Q: What chemical problem does this site on the transcriptional regulator MraZ, from Bacteria candidate phyla, pose for a minibinder?

A: Its strands, loops and helices present a largely polar, acidic surface with few greasy side chains. A binder has to cover those while compensating the polar groups it takes away from water. All the structures and binding verdicts here are computed, and none is measured.

Q: The target is MRASGLWITMYMKWENVDKPVDSVDNFKYMLIGEYLHTIDQKNRVSVPSKFRKDLGKIVVLTRGLDKCLFLYPLAHWKELAEKLAKLPWGKAEHRSFIRAMIAGATDIEVDSLGRILLPDYLKVYARLSDTAQIVGLYNRVEIWNPELWARYSEVTKDNIEMIAEKLGELGLY

The starting binder, 74 residues long, is SEEEIAELDAEHDADQKKRPETYNRIQEAKRNAPPEEREQYRKQQRDILRQIRRAGAEFRKARAELEEELRRAQ

This is the structural model for those sequences.
């Protein structure tokens, strides 16, 4: 399933749920930076040491956009899932997004060495083999095929002005 | 032998840990470099990714050969 303008729009609403005035937890996470880590023969990958405190002992892994994986701290995932569950189910697009994101998710224990087991179906979806590019996005982590991430990053850098212009256009409606 | 397979696995794991560490050091250097200097770092990183892929393919081939030898000896 490829990402569409509708799916990207719904995902941005999911991740851009505003911060309530009483939300002290809005400053809980500082998952930032990009790191290349190995995937061992048992399909485990170490999370960067800088991320371990913020991720906690149990994380939620699901299919992401652009053939990557999304990894959430459990508490953050629960907050997002609760807000998503309150959306009106009358729209088919909302139901499809909720099913794809929630039904495809799995909780995973972070072991004492800071590793997570990658389920085979998610490893295949993200085209992972020997290594993974682990990318922090403030309140979540993305796990990428390193060559796909390198190409994505190069295209984005080359087109940053055009992308910013298009984002401004979307925000004016 | 099982001992040879275990030695191959250990050597591969150690090798595959070193290259990502080098990649990450280059990432940090690239982040701090002027934009006109960043392409040389990207080239080094692409080469490291190729080395990782080649090493993985060589490892899988060598391991499969040892597994076949073990099977025939049984």
């Amino acid at each position: 399933m490829r990402a569409s303008g509708l799916w990207i729009t719904m995902y941005m609403k999911w991740e851009n749920v505003d911060k309530p005035v009483d939300s002290v937890d809005n400053f809980k996470y500082m998952l930032i930076g990009e790191y290349l880590h190995t995937i061992d023969q048992k399909n485990r990958v170490s999370v960067p040491s800088k991320f371990r405190k913020d991720l906690g002992k149990i994380v939620v892994l699901t299919r992401g956009l652009d053939k990557c994986l999304f990894l959430y701290p459990l508490a953050h995932w629960k907050e997002l899932a609760e807000k998503l569950a309150k959306l009106p189910w009358g729209k088919a697009e909302h139901r499809s997004f909720i099913r794809a994101m929630i039904a495809g998710a799995t909780d995973i224990e972070v072991d004492s060495l800071g590793r997570i087991l990658l389920p085979d179906y998610l490893k295949v979806y993200a085209r992972l083999s020997d290594t993974a590019q682990i990318v922090g996005l403030y309140n979540r982590v993305e796990i990428w095929n390193p060559e796909l991430w390198a190409r994505y990053s190069e295209v984005t850098k080359d087109n940053i002005e055009m992308i910013a212009e298009k984002l401004g256009e979307l925000g004016l409606y | 032998s099982e001992e040879e397979i275990a030695e191959l696995d250990a050597e591969h794991d150690a090798d595959q840990k070193k290259r990502p560490e080098t990649y990450n050091r280059i990432q940090e250097a690239k982040r701090n470099a002027p934009p006109e200097e960043r392409e040389q770092y990207r080239k080094q990183q692409r080469d490291i990714l190729r080395q990782i892929r080649r090493a993985g393919a060589e490892f899988r081939k060598a391991r499969a050969e040892l597994e076949e030898e073990l099977r025939r000896a049984q």

What happens with K17L+P20Y?

A: In the binder's first helix, K17 grazes target T38, and P20 rests against L36 on a target strand. Predicted affinity falls sharply, and the mutant has no reliable placement. Tyrosine may be too bulky beside L36, though this pair alone cannot assign the blame.

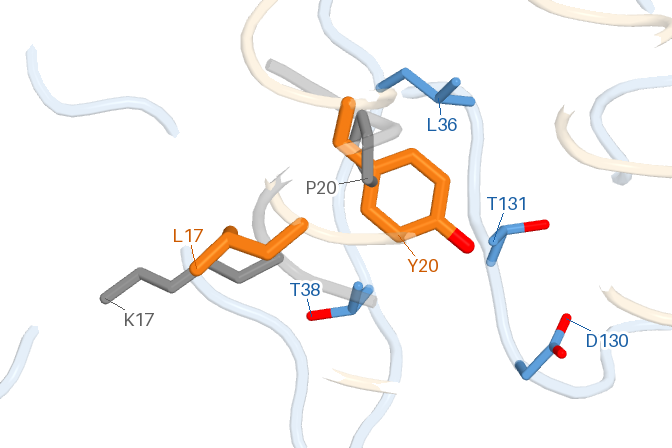
K17L+P20Y near target L36, T38, D130 and T131, with old side chains gray, new ones orange and target residues blue. Dashes in these pictures mark polar contacts in a single prediction; the text goes by what most predictions agree on, which may be fewer bonds.

Q: What about P35E?

A: Binder P35, in the second helix, has no lasting contact with the target. Predicted affinity stays about level. The glutamate just reaches target K157, probably too loosely for the opposite charges to matter.

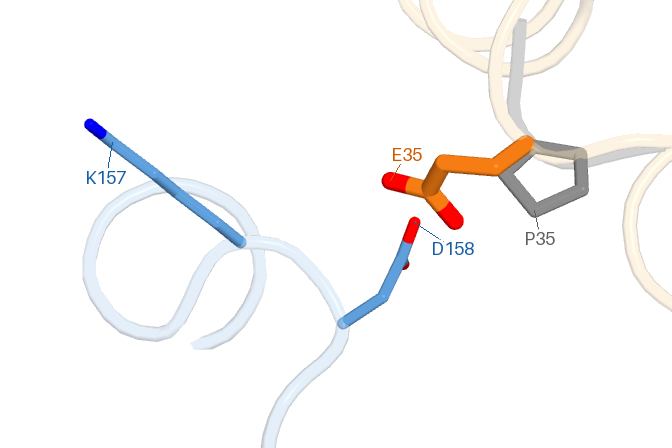
P35E with target K157 and D158.

Q: And D13N?

A: D13, in the binder's first helix, brushes Q41 in a target loop. The mutant is expected to bind about as well as the start. Asparagine keeps that light touch, so the charge seems unimportant here.

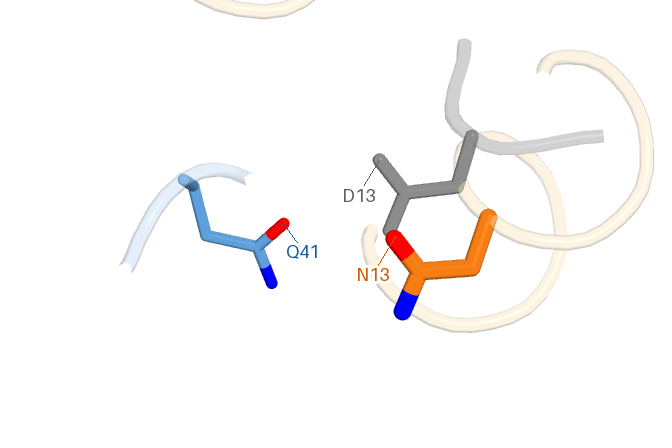
D13N beside target Q41.

Q: How does F59Y fare?

A: F59, in the binder's second helix, lies against target Q41. Predicted affinity hardly moves. Tyrosine keeps the packing and adds a hydrogen bond to Q41, which may only repay the cost of taking those polar groups out of water.

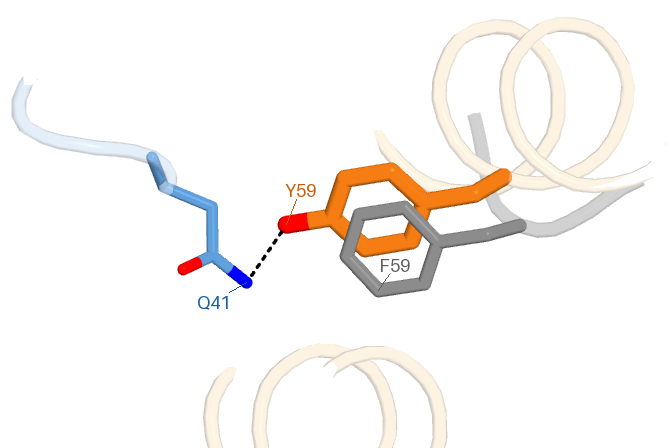
F59Y beside target Q41.

Q: What does D47E do?

A: Binder D47, also in the second helix, makes no consistent target contact. The swap leaves predicted affinity essentially unchanged. Glutamate carries the same charge and finds no steady partner either.

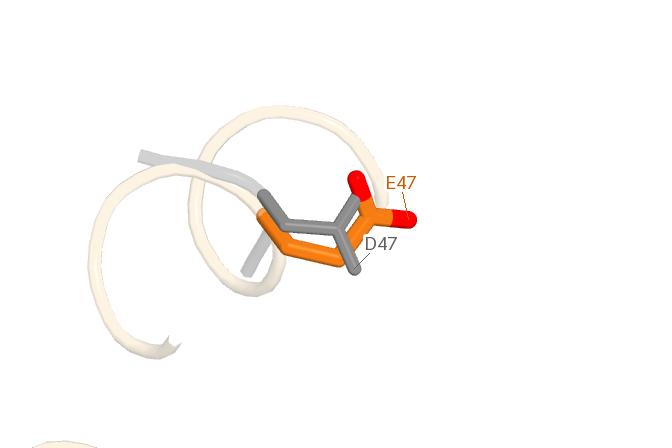
D47E, with no target residue close enough to draw.

Q: What about N24E?

A: N24, in the binder's first helix, nestles against target Y35 and L36 and hydrogen-bonds to the L36 backbone. This mutant is expected to be a much weaker binder, with no dependable position on the target. Asparagine's amide can both donate and accept hydrogen bonds, whereas charged glutamate only accepts. It is also longer and brings negative charge near target E34, so it probably fits the strand poorly.

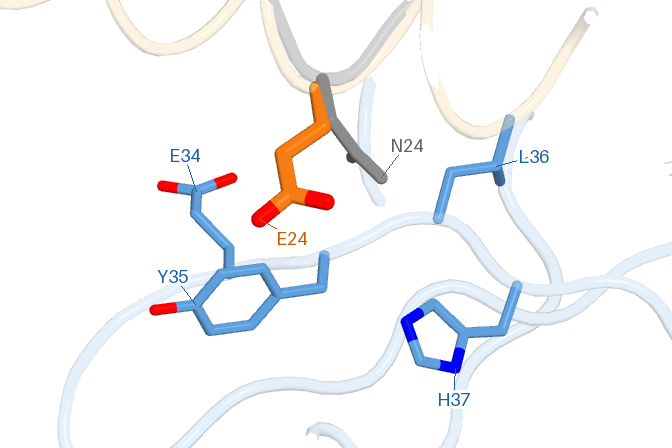
N24E overlaid on the earlier design's pose, with target E34, Y35, L36 and H37.

Q: And D9T+R46L?

A: D9, in the binder's first helix, skims target Q41, while R46, in the second, has no stable contact. Predicted affinity rises, and this becomes the running best. T9 still skims Q41, L46 lightly meets target A150, and binder R63 gains a hydrogen bond to Q41. Leucine suits a small nonpolar neighbor, and the new bond may help, but neither swap can be credited alone.

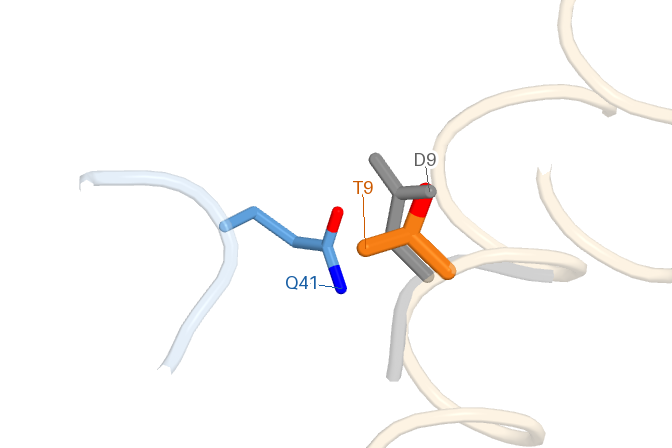
The D9T swap beside target Q41.

Q: With those carried forward, what does Q27K+R60Y do?

A: Q27, in the binder's first helix, just touches target E34, and R60, in the second, forms a salt bridge with target D130. There is a steep fall in predicted affinity, and no convincing complex emerges. Tyrosine cannot replace the charge pair, which is a plausible cause. Lysine near E34 looks attractive on paper, but it could also contribute to the loss.

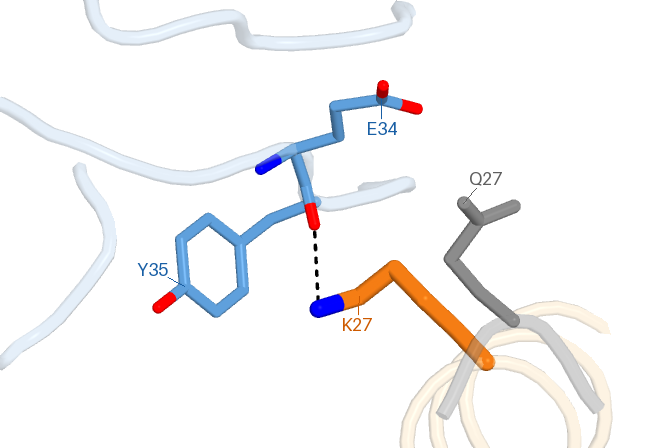
The Q27K swap with target E34 and Y35.

Q: How about N24V+Q27K?

A: Binder N24 holds the backbone of target L36, and binder Q27 sits at the edge of target E34. The pair is expected to be a far weaker binder than the running best, and its placement is uncertain. Valine's side chain cannot hydrogen-bond, so losing the amide would explain both this and N24E. Still, Q27K is shared with the previous mutant and remains a suspect.

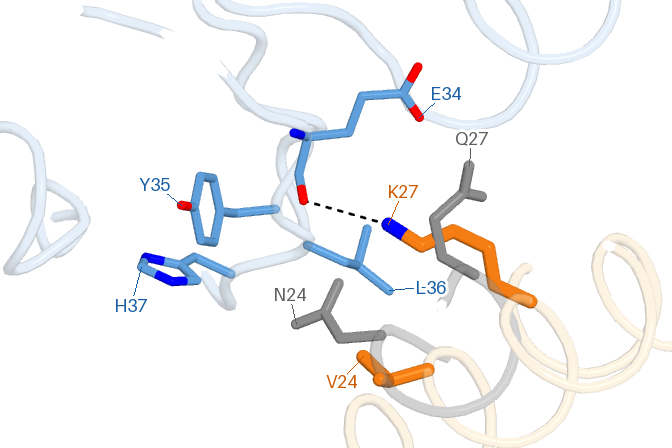
N24V+Q27K with target E34, Y35, L36 and H37.

Q: What does D13N do in the background of D9T+R46L?

A: Binder D13 again has only glancing contact with target Q41. Predicted affinity holds steady. Asparagine touches Q41 just as lightly, and a hydrogen bond appears elsewhere, between binder Y23 and target Q133, without a net benefit. Either side chain seems acceptable at 13.

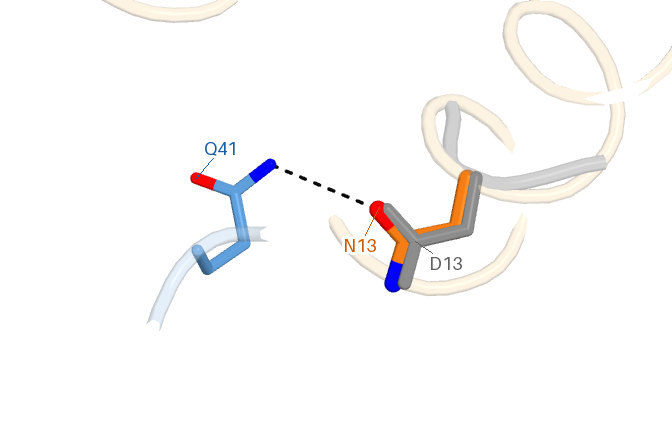
D13N in this background, beside target Q41.

Q: And I52T?

A: I52, in the binder's second helix, leans on T131 in a target strand. The mutant is expected to be neither stronger nor weaker. The smaller threonine only grazes target D130 and T131, suggesting that this bit of packing contributes little.

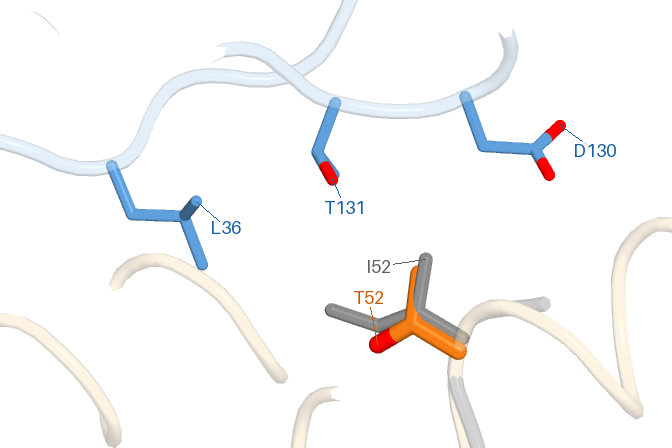
I52T with target L36, D130 and T131.

Q: What about P20Y by itself?

A: Binder P20 sits against target L36. Predicted affinity falls a long way, and the mutant finds no trustworthy pose. This swap is therefore damaging even without K17L. The likely reason is that a large aromatic ring cannot fit where the helix approaches the strand so closely.

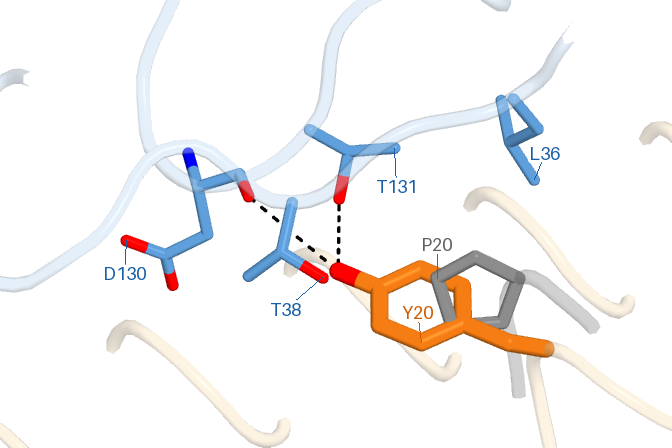
P20Y with target L36, T38, D130 and T131.

Q: How does Q16I fare?

A: Q16, in the binder's first helix, makes a hydrogen bond involving backbone with target T38. The mutant is expected to be a stronger binder and becomes the running best. Isoleucine presses against T38 instead. Threonine has a methyl group as well as a hydroxyl, and nonpolar contact there seems worth more than the hydrogen bond.

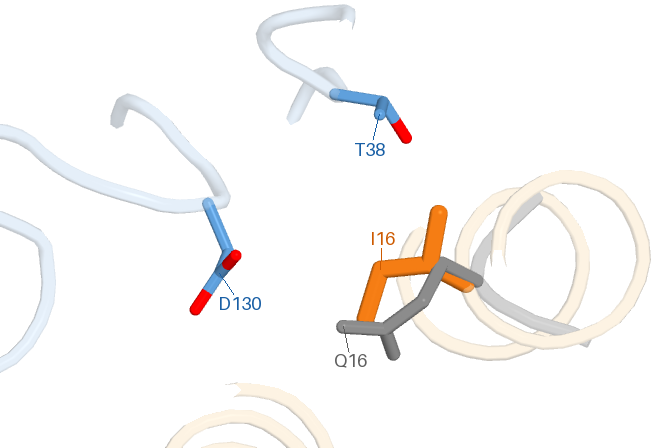
Q16I with target T38 and D130.

Q: Keeping I16, what happens with H12N+Y23H?

A: Both are in the binder's first helix, where H12 brushes target Q41 and D130, and Y23 covers part of target L36. Predicted affinity falls heavily, leaving no credible docked arrangement. The smaller, more polar histidine may shield L36 less well than tyrosine, though a share for H12N cannot be excluded.

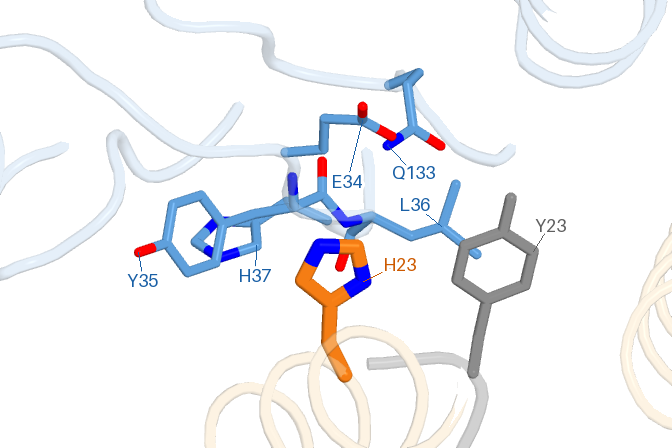
The Y23H swap overlaid on the earlier design's pose, with target E34, Y35, L36, H37 and Q133.

Q: And P20A?

A: Binder P20 still lies against target L36. Predicted affinity rises, making this the running best. Alanine meets the same leucine, so the contacts alone do not explain the gain. It is compact, unlike tyrosine, and restores the backbone NH that proline lacks, which may let the helix settle better.

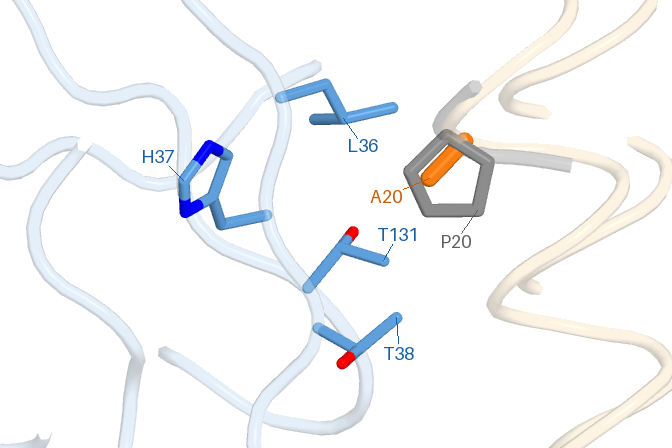
P20A with target L36, H37, T38 and T131.

Q: From there, what does I16Q+A20S do?

A: Binder I16 packs against target T38, and binder A20 against target L36. The result is expected to be a much weaker binder. Glutamine only grazes target T38 and D130, serine still meets L36, and binder T9 loses the packing it has by now acquired against target Q41. Undoing Q16I probably costs something, and a hydroxyl beside leucine may add to that, but serine's own effect is not isolated.

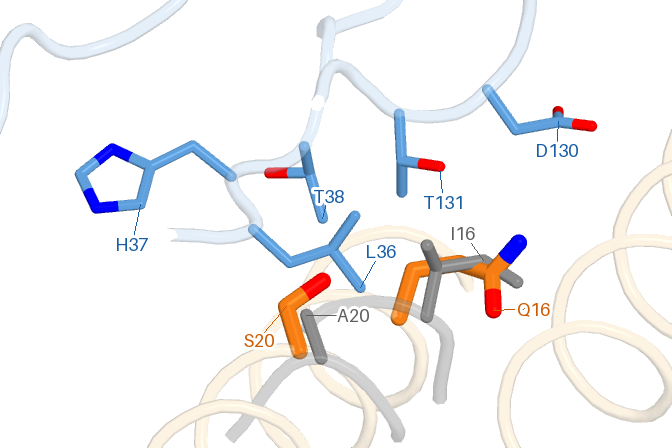
I16Q+A20S with target L36, H37, T38, D130 and T131.

Q: Which design is best overall?

A: The one carrying D9T+Q16I+P20A+R46L. It is expected to be a far stronger binder than the start, and its interface is predicted with confidence.

Its sequence is SEEEIAELTAEHDADIKKRAETYNRIQEAKRNAPPEEREQYRKQQLDILRQIRRAGAEFRKARAELEEELRRAQ

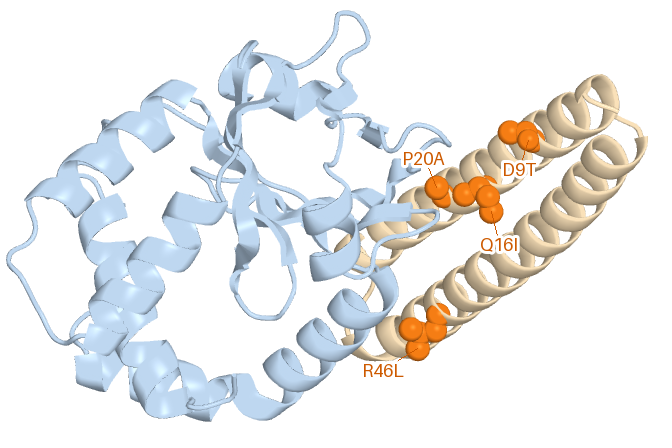
The final complex, with the target pale blue, the binder pale orange and side chains that differ from the start as orange spheres.

Q: What does this target want from a binder?

A: The predictions favor close, mostly nonpolar cover over the strand bearing target L36 and T38. On the binder, that means isoleucine at 16 against T38 and a small alanine at 20 against L36, with Y23 and L49 also covering that leucine. L49 reaches target P146 and E147 too. Binder N24 supplies an amide for the L36 backbone, and neither mutant replacing it holds up.

Around that center, binder R42, R53 and R60 pair with target E154, E147 and D130, respectively. Only R60 is swapped, and not alone, so the value of these salt bridges is inferred. Target Q41 takes packing from binder T9 and F59 and hydrogen bonds from binder D13 and R63. T9 and L46 are favored as a pair, while the swaps at binder positions 13, 35, 47, 52 and 59 make little predicted difference.

The predictions argue most directly against a bulky ring at binder position 20 and glutamate at 24. On less separable evidence, they also discourage making 16 and 20 polar together, replacing Y23 or R60, and placing lysine at 27. An extra hydrogen bond does not by itself raise predicted affinity here, and the clearest gains come from modest nonpolar side chains that fit against the strand.